Scientist: This site on the bacterial ribonuclease VapC sets greasy helical surface among acidic and basic side chains, so a binder has to cover the one while accommodating the other. We have a 64-residue minibinder to work with.

The target sequence is MPAEAPSVAFLDSNVLIYALGCDAAKKAVAVALLESEAVISTQVLGEIANVMRRKLGFTPQQADEVVADMIRRLDVVLIAPQTILSALQLAQRYSLSHFDAQIVASALEAGCEVLYSEDMQAGQVFDDRLRVVNPFATQAC

The starting binder is SKMERLIFLMQLTAAANQPPEEFEKGLAELKDQVSPEDLEKFRELYRAGKIDETIAYGKEVMDQ

Predicted structure:
Amino acid sequence: MPAEAPSVAFLDSNVLIYALGCDAAKKAVAVALLESEAVISTQVLGEIANVMRRKLGFTPQQADEVVADMIRRLDVVLIAPQTILSALQLAQRYSLSHFDAQIVASALEAGCEVLYSEDMQAGQVFDDRLRVVNPFATQAC
Amino acid sequence: SKMERLIFLMQLTAAANQPPEEFEKGLAELKDQVSPEDLEKFRELYRAGKIDETIAYGKEVMDQ
Repeated sequence: MPAEAPSVAFLDSNVLIYALGCDAAKKAVAVALLESEAVISTQVLGEIANVMRRKLGFTPQQADEVVADMIRRLDVVLIAPQTILSALQLAQRYSLSHFDAQIVASALEAGCEVLYSEDMQAGQVFDDRLRVVNPFATQAC
Repeated sequence: SKMERLIFLMQLTAAANQPPEEFEKGLAELKDQVSPEDLEKFRELYRAGKIDETIAYGKEVMDQ
């Protein structure tokens, strides 16, 4: 369970995708994270909009309404030119794909201490201050 | 809550765009958030092919 004290956490796109999906266990985890004080970026918004339209059958009107609601209710940070420059450096330093590096850059810029992602290496720490957590991992390992 | 509304409507919309078996699975995950009467109304609208109306009813329920 998340601690009572709020921590600033960034959500990778796959967390939002699980909130929309059919895997009940992962959906429940994703919903709990969305109800915490969570940050996403305009990159994450774009990725989820694409999934809604191309994979989940949302009409343009349906996707527009959901994205508008997300903008009103979530802390959404912008991808700025500085974000791109930071992402290029992070991609080289940590051997990340560009879009993973943009996620990391955004989380660092937002002052997040935790990045929730299924796909990035759990436990990895970026710049001594941003830790990757896989919220879908079991404790059995 | 405002986040509860967002999550509910995202999940209802995703379910409403799916074939009947997946719709029922998605609706079952929402059962604790609405009344049994609301669940049956969602099914009625969905089965009639009224997807936009299904989602609109969900907004009414959550905006009460």

Colleague: Every structure and outcome here reflects a model's prediction, with nothing measured at the bench. The binder's first helix lies across the site, with its second and fourth helices touching the edges. Each trial is compared with the parent sequence, the best design up to that point.

Scientist: Assess whether p.Glu29Trp damages predicted binding to the target.

Colleague: It doesn't; predicted binding is stable. Glu29, on the binder's second helix, forms a salt bridge with target Lys27, while tryptophan rests against Lys27 and Ala24 instead. Either the new packing compensates or the bridge matters little. The parent sequence keeps glutamate.

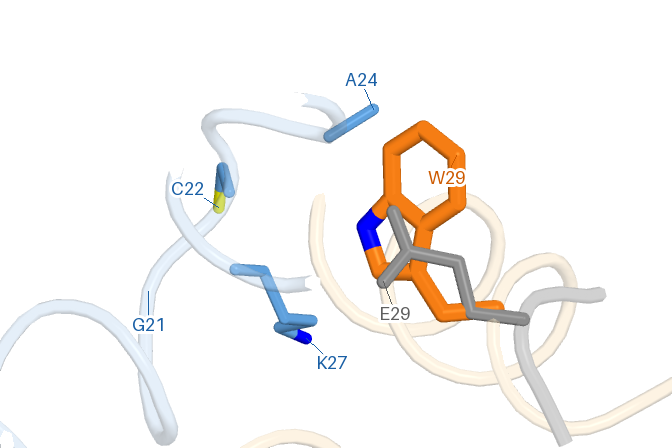
p.Glu29Trp near target Ala24 and Lys27, with the old side chain gray, the new one orange and target residues blue. Only one of the repeated predictions is pictured each time, with dashes for its possible hydrogen bonds; the text counts only contacts that most of the models share.

Scientist: Would p.Leu6Val + p.Gln18His + p.Ile55Val + p.Lys59Phe be a gain or a loss?

Colleague: A predicted loss, so the edits are dropped. In the parent sequence, Leu6 on the first helix lies against target Asp69, Met70 and Arg73, and loop residue Gln18 grazes target Leu56. From the fourth helix, Ile55 meets target Gln62 and Lys59 pairs with target Glu65. Two hydrophobic side chains shrink and a charge disappears, but the variant has no reliable placement to show which matters.

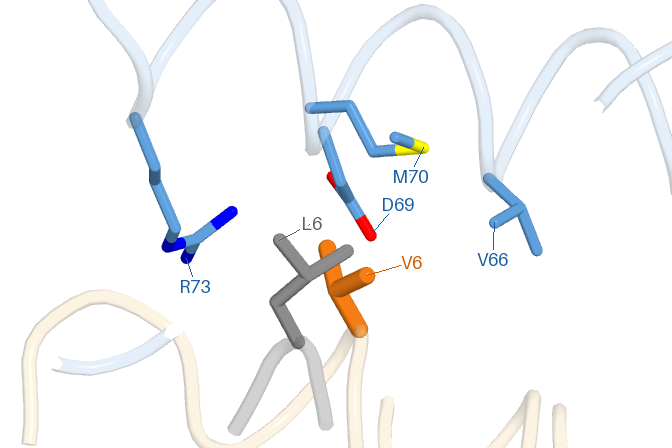
p.Leu6Val beside target Val66, Asp69, Met70 and Arg73.

Scientist: Frankly, is p.Lys25Glu bad news for binding?

Colleague: No, the prediction is neutral. Neither residue at this position on the binder's second helix keeps steady contact with the target, which probably explains why reversing the charge does so little. Lysine stays.

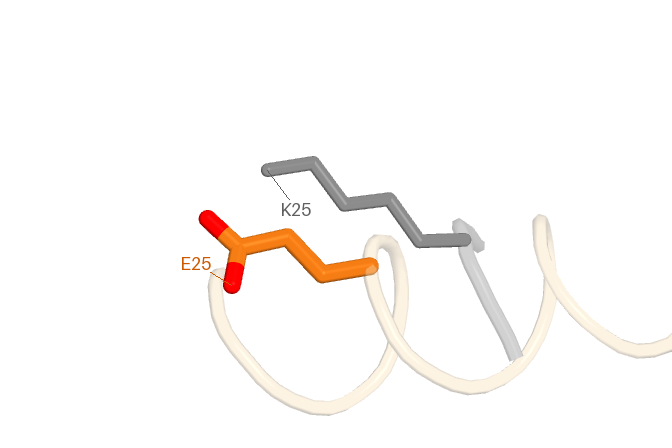
p.Lys25Glu, with no target residue near enough to draw.

Scientist: What happens to binding in the p.Ile7Tyr variant?

Colleague: It is predicted to go down. Ile7, on the binder's first helix, nestles against target Val31 and Leu34. With tyrosine, the model cannot settle on an arrangement. I infer that this hydrophobic patch suits a compact aliphatic side chain better than a long ring tipped with a hydroxyl, and isoleucine remains.

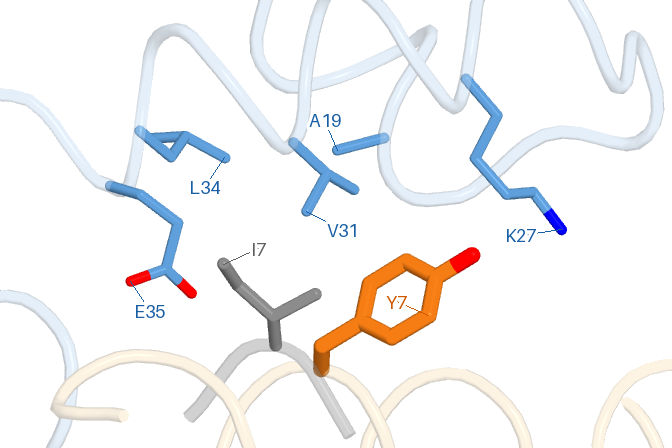
p.Ile7Tyr near target Val31, Leu34 and Glu35.

Scientist: Does p.Leu6Ile + p.Gln18Phe + p.Glu29Asp + p.Ile55Arg impair binding?

Colleague: Yes, predicted binding is severely impaired, and the set is discarded. Isoleucine branches closer to the backbone than leucine, which could alter the fit against target Met70. Aspartate shortens the reach toward target Lys27, arginine puts charge beside target Gln62, and phenylalanine adds bulk near target Leu56. With no dependable model of the complex, these remain possibilities.

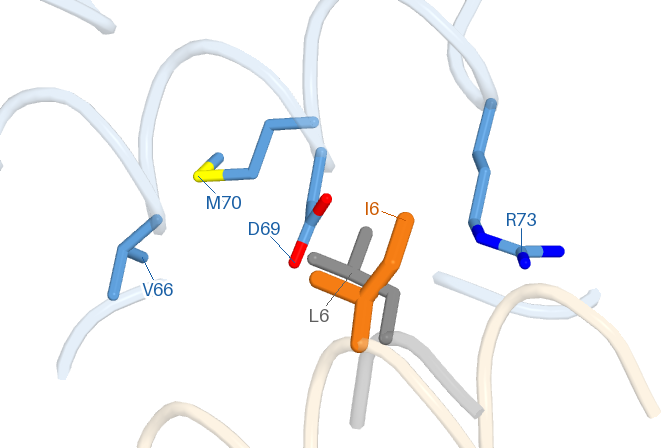
p.Leu6Ile beside target Val66, Asp69, Met70 and Arg73.

Scientist: Is p.Leu6Ala + p.Met10Phe + p.Gln11Tyr + p.Tyr57Phe an upgrade or a downgrade?

Colleague: A large predicted downgrade, with no trustworthy docking, so we keep the parent sequence. There, Met10 touches target Leu20 and Val66, and Gln11 hydrogen-bonds to the backbone of target Ala19 while leaning on Lys27. The edits put rigid rings at both first-helix positions and remove most of the binder's Leu6 side chain. Binder Tyr57 has no steady target contact to lose. The first helix seems the likelier source of trouble, though no edit is isolated.

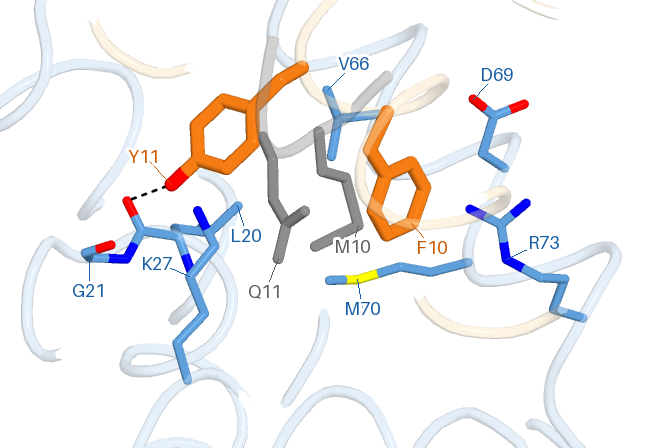
p.Met10Phe + p.Gln11Tyr near target Leu20, Lys27, Val66 and Met70.

Scientist: Assess whether p.Ala14Gly damages binding.

Colleague: It does; predicted binding suffers, and the binder's position becomes uncertain. The methyl group of binder Ala14 sits against target Phe58. Glycine removes that group and tends to loosen helices, so either effect could be responsible. Alanine is retained.

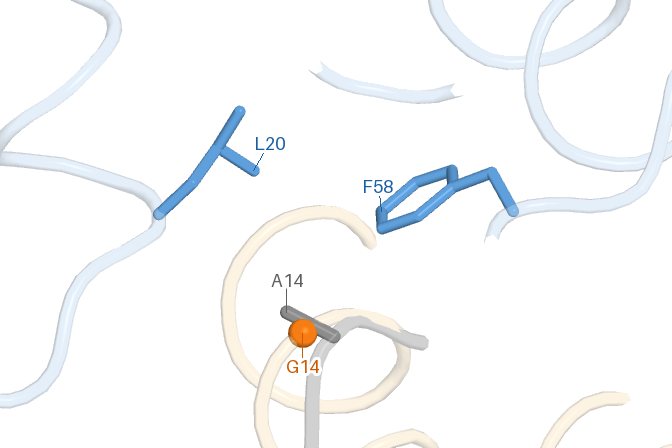
p.Ala14Gly beside target Leu20 and Phe58.

Scientist: Would p.Arg5Tyr + p.Ile7Tyr + p.Thr13Tyr + p.Glu29Asp be a gain or a loss?

Colleague: A loss in the prediction, with no clear binding arrangement, so nothing carries forward. Binder Arg5 normally pairs with target Asp69, though close to the like charge of Arg73, and binder Thr13 fits against target Phe58 and Gln62. Three tyrosines may crowd this helix face. Since p.Ile7Tyr is unfavorable alone, we learn little about the other edits.

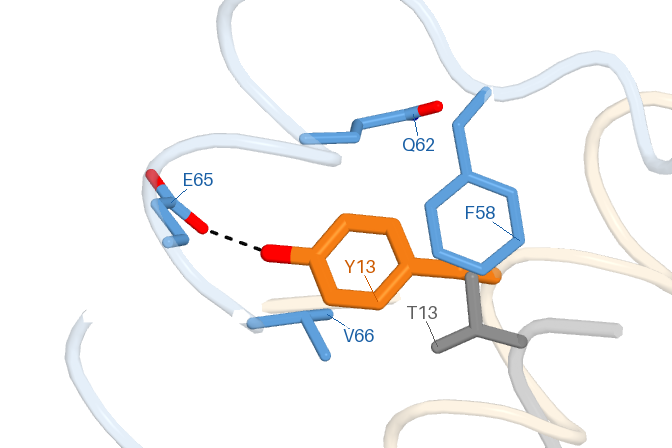
p.Thr13Tyr among target Phe58, Gln62, Glu65 and Val66.

Scientist: Plainly put, is p.Met10Glu bad news?

Colleague: Yes, predicted binding suffers badly, and methionine stays. The variant cannot be placed with confidence, but the original arrangement would put its carboxylate against target Leu20 and Val66. Stripping water from a charge without supplying a partner is costly, which suggests that binder position 10 needs to be hydrophobic.

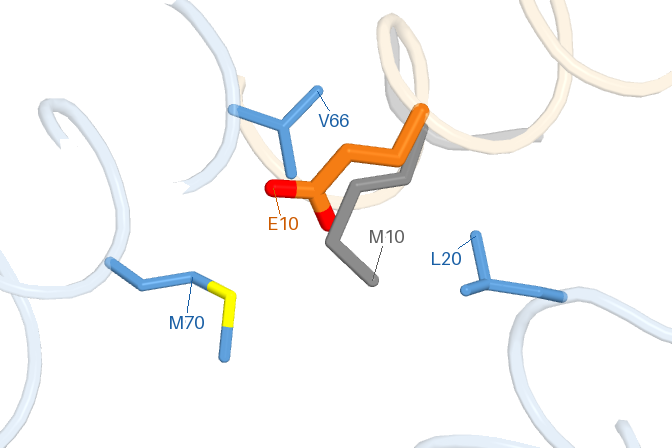
p.Met10Glu laid onto the parent sequence's pose, near target Leu20, Val66 and Met70.

Scientist: What happens with p.Arg5Tyr + p.Ile7Lys + p.Met10Phe + p.Lys59Tyr?

Colleague: Predicted binding falls sharply, and the edits are set aside. They remove the side chains that pair with target Asp69 and Glu65, bring charge to the position facing target Val31 and Leu34, and replace a flexible methionine with a ring. Disturbed hydrophobic packing is plausible, but the modelled complex is too uncertain to assign a cause.

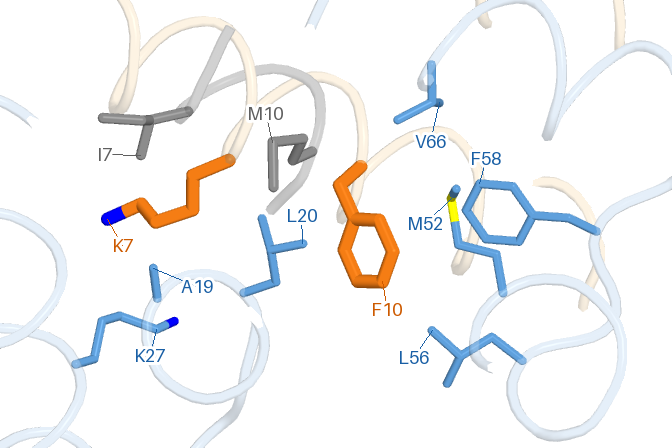
p.Met10Phe + p.Ile7Lys near target Leu20, Lys27, Phe58 and Val66.

Scientist: Does p.Lys2Asp impair binding?

Colleague: No; predicted binding is left intact. Lys2, in the binder's opening loop, hydrogen-bonds through its backbone to target Arg73, whereas aspartate simply rests against that arginine. Offering an opposite charge brings no evident benefit, so the parent sequence is unchanged.

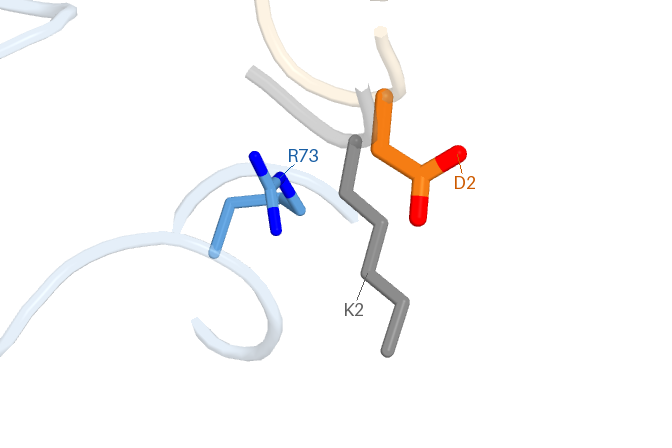
p.Lys2Asp beside target Arg73.

Scientist: Is p.Leu6Tyr + p.Asn17Ser + p.Glu29Thr + p.Ile51His an upgrade or a downgrade?

Colleague: A steep predicted downgrade that leaves the docking unresolved, and we drop it. Binder Asn17 touches target Gly57 and hydrogen-bonds to Gln62, which serine may be too short to reach. Threonine cannot form the salt bridge to target Lys27, while binder Ile51 only brushes target Gln62 to begin with. Tyrosine may be too bulky beside target Met70. Every replacement of binder Leu6 so far accompanies a loss, but always alongside other edits.

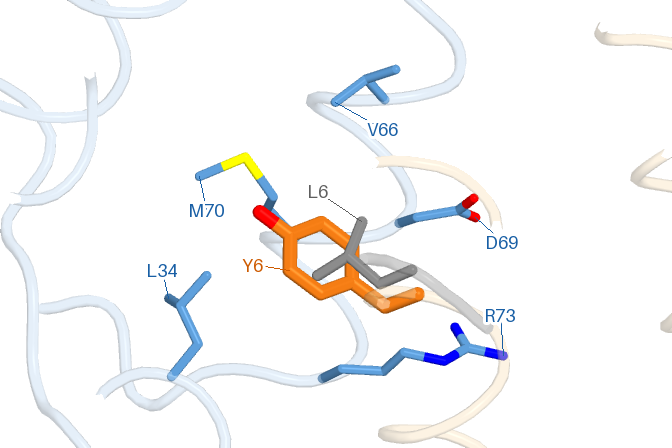
p.Leu6Tyr among target Leu34, Val66, Asp69, Met70 and Arg73.

Scientist: Assess whether p.Arg5Pro damages binding.

Colleague: It doesn't; predicted binding improves greatly, and this becomes the parent sequence. Proline gives up the salt bridge with target Asp69 and lies against Arg73 without repelling it. Along the binder's helix, Leu9 gains target Val66, Met10 trades target Val66 for Leu34, and Ala14 gains target Leu20. Binder Leu6 loses target Arg73, and binder Gln11 loses its bond to target Ala19.

Proline is often tolerated in the first turn of a helix and may help seat this one differently. Relief of charge repulsion could contribute too, but the contacts don't establish the cause.

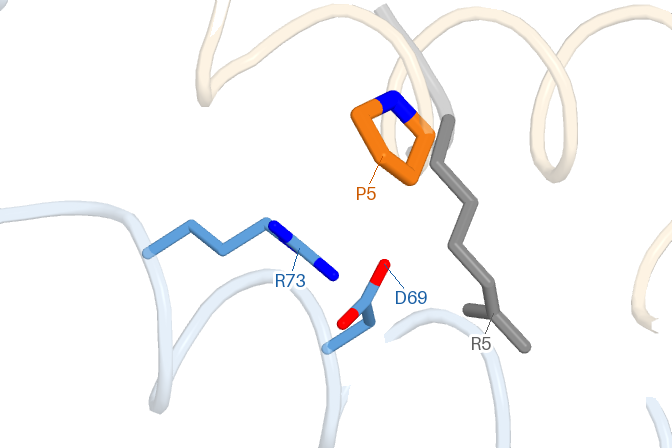
p.Arg5Pro beside target Asp69 and Arg73.

Scientist: Would p.Leu9His be a gain or a loss?

Colleague: A predicted gain, and it joins the parent sequence. Leucine on the binder's first helix touches target Val66 and Asp69. Histidine keeps both, adds Glu65 and hydrogen-bonds to Asp69. A ring that can both pack and donate a hydrogen bond seems well suited to this border between greasy and acidic surface.

Elsewhere, binder Leu6 and Gln11 recover their lost contacts and binder Thr13 reaches target Val66. The opening loop loses its bond to target Arg73 and its contact with Leu74.

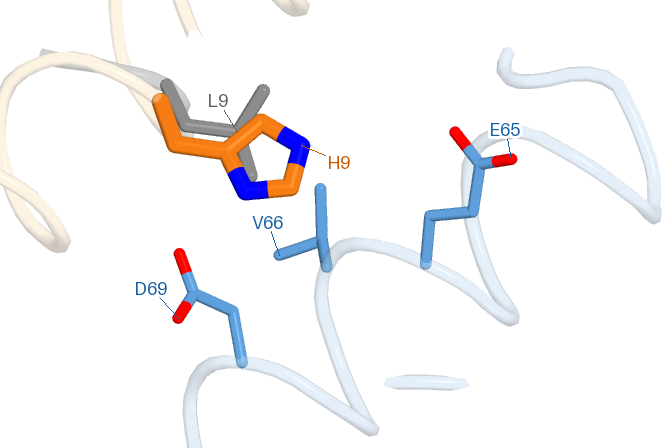
p.Leu9His beside target Glu65, Val66 and Asp69.

Scientist: Candidly, is p.Lys2Glu bad news?

Colleague: No, it's neutral news in the model. Binder Lys2 now only skims target Arg73, and glutamate does the same. As with aspartate, the charge here seems unimportant, and lysine stays.

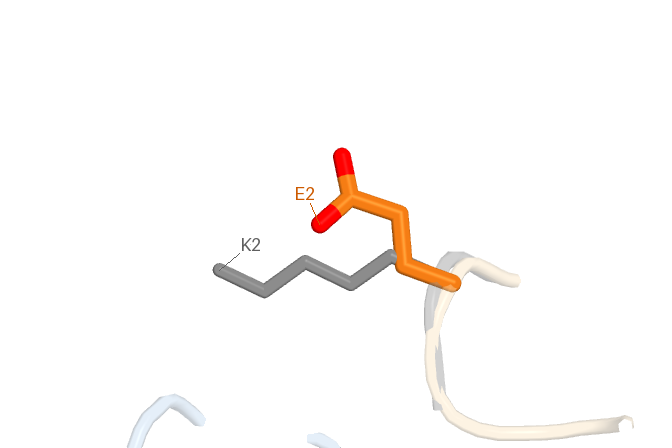
p.Lys2Glu, with no target residue close enough to show.

Scientist: What happens to binding with p.Lys2Arg + p.Gln11Ile + p.Glu29Ser + p.Asp63Glu?

Colleague: It is expected to go down, so the parent sequence stands. Isoleucine cannot make glutamine's hydrogen bond to target Ala19 and only grazes that area, and serine loses the salt bridge to target Lys27. Binder Arg2 and Glu63 make no steady target contact.

Binder Met3 also slips off target Glu35 and Arg73, and binder His9 loses packing against target Asp69. New contacts from binder Asn17 to target Gly57 and from binder Gln18 to the backbone of target Leu56 apparently don't compensate. No single edit can be blamed.

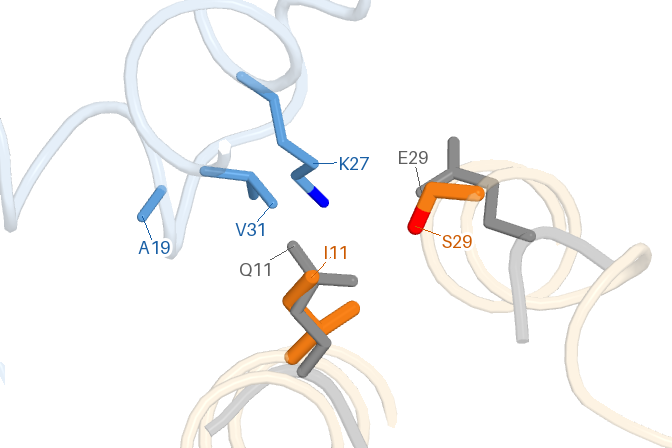
p.Gln11Ile + p.Glu29Ser near target Ala19, Lys27 and Val31.

Scientist: Does p.Ser1Lys + p.Met3His + p.Pro5Arg + p.Lys59Met impair binding?

Colleague: No, it improves predicted binding, and all four edits enter the parent sequence. Binder Lys1 settles against target Glu35, which serine hardly reaches. Where methionine only packed, binder His3 hydrogen-bonds to the backbones of target Leu34 and Arg73 and touches Leu74. Binder Arg5 restores the salt bridge to target Asp69, despite nearby Arg72 and Arg73, while binder Met59 abandons the bridge to target Glu65.

Binder Lys2 gains a backbone-to-backbone bond with target Glu35 and a contact with Glu37. Binder Asp52 bonds to target Gln62, and binder Gln11 again releases target Ala19. A better-anchored opening loop may explain the gain, though the credit is shared. Arginine's return suggests that the preference at position 5 depends on its neighbors.

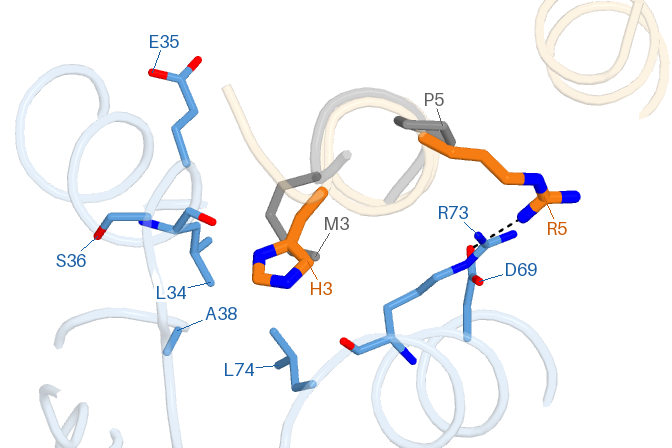
p.Met3His + p.Pro5Arg near target Leu34, Glu35, Asp69, Arg73 and Leu74.

Scientist: Is p.Glu29Gly an upgrade or a downgrade?

Colleague: Neither; the model sees a sideways move, and glutamate stays. Glycine loses both the packing and the salt bridge with target Lys27 and replaces them with nothing. Together with the tryptophan result, that suggests this contact is dispensable.

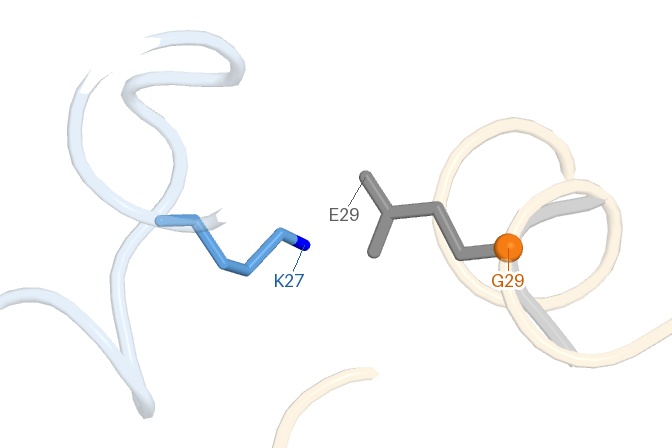
p.Glu29Gly near target Lys27.

Scientist: Which design comes out best overall?

Colleague: The one carrying p.Ser1Lys + p.Met3His + p.Leu9His + p.Lys59Met relative to the start. Its predicted binding is far better, and its interface is modelled with confidence.

Its sequence is KKHERLIFHMQLTAAANQPPEEFEKGLAELKDQVSPEDLEKFRELYRAGKIDETIAYGMEVMDQ

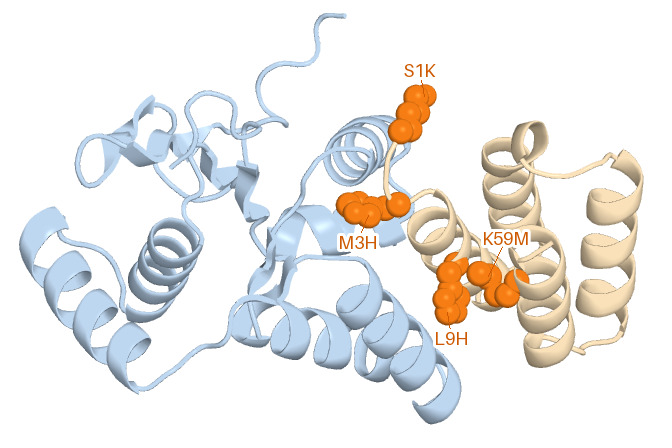
The final complex, with the target pale blue, the binder pale orange and side chains that differ from the start as orange spheres.

Scientist: So what does this target want from a binder?

Colleague: The predictions favor a first helix with a closely fitted hydrophobic face. Binder Ile7 covers target Val31 and Leu34, Met10 meets target Leu20, Leu34 and Met70, and Ala14 offers a methyl to target Leu20 and Phe58. Binder Leu6 and Thr13 complete that face, though neither is tested alone.

Around it, they favor hydrogen-bonding side chains, most clearly binder His9 against target Asp69. Binder His3 against the target backbone and Asn17 and Asp52 at target Gln62 fit that picture on weaker evidence. Position 5 can take proline or arginine depending on context, while binder positions 2, 25 and 29 tolerate the single edits tried.

The things to avoid, on these predictions, are a carboxylate at binder position 10, tyrosine at 7 and glycine at 14, and probably several bulky substitutions at once along that helix.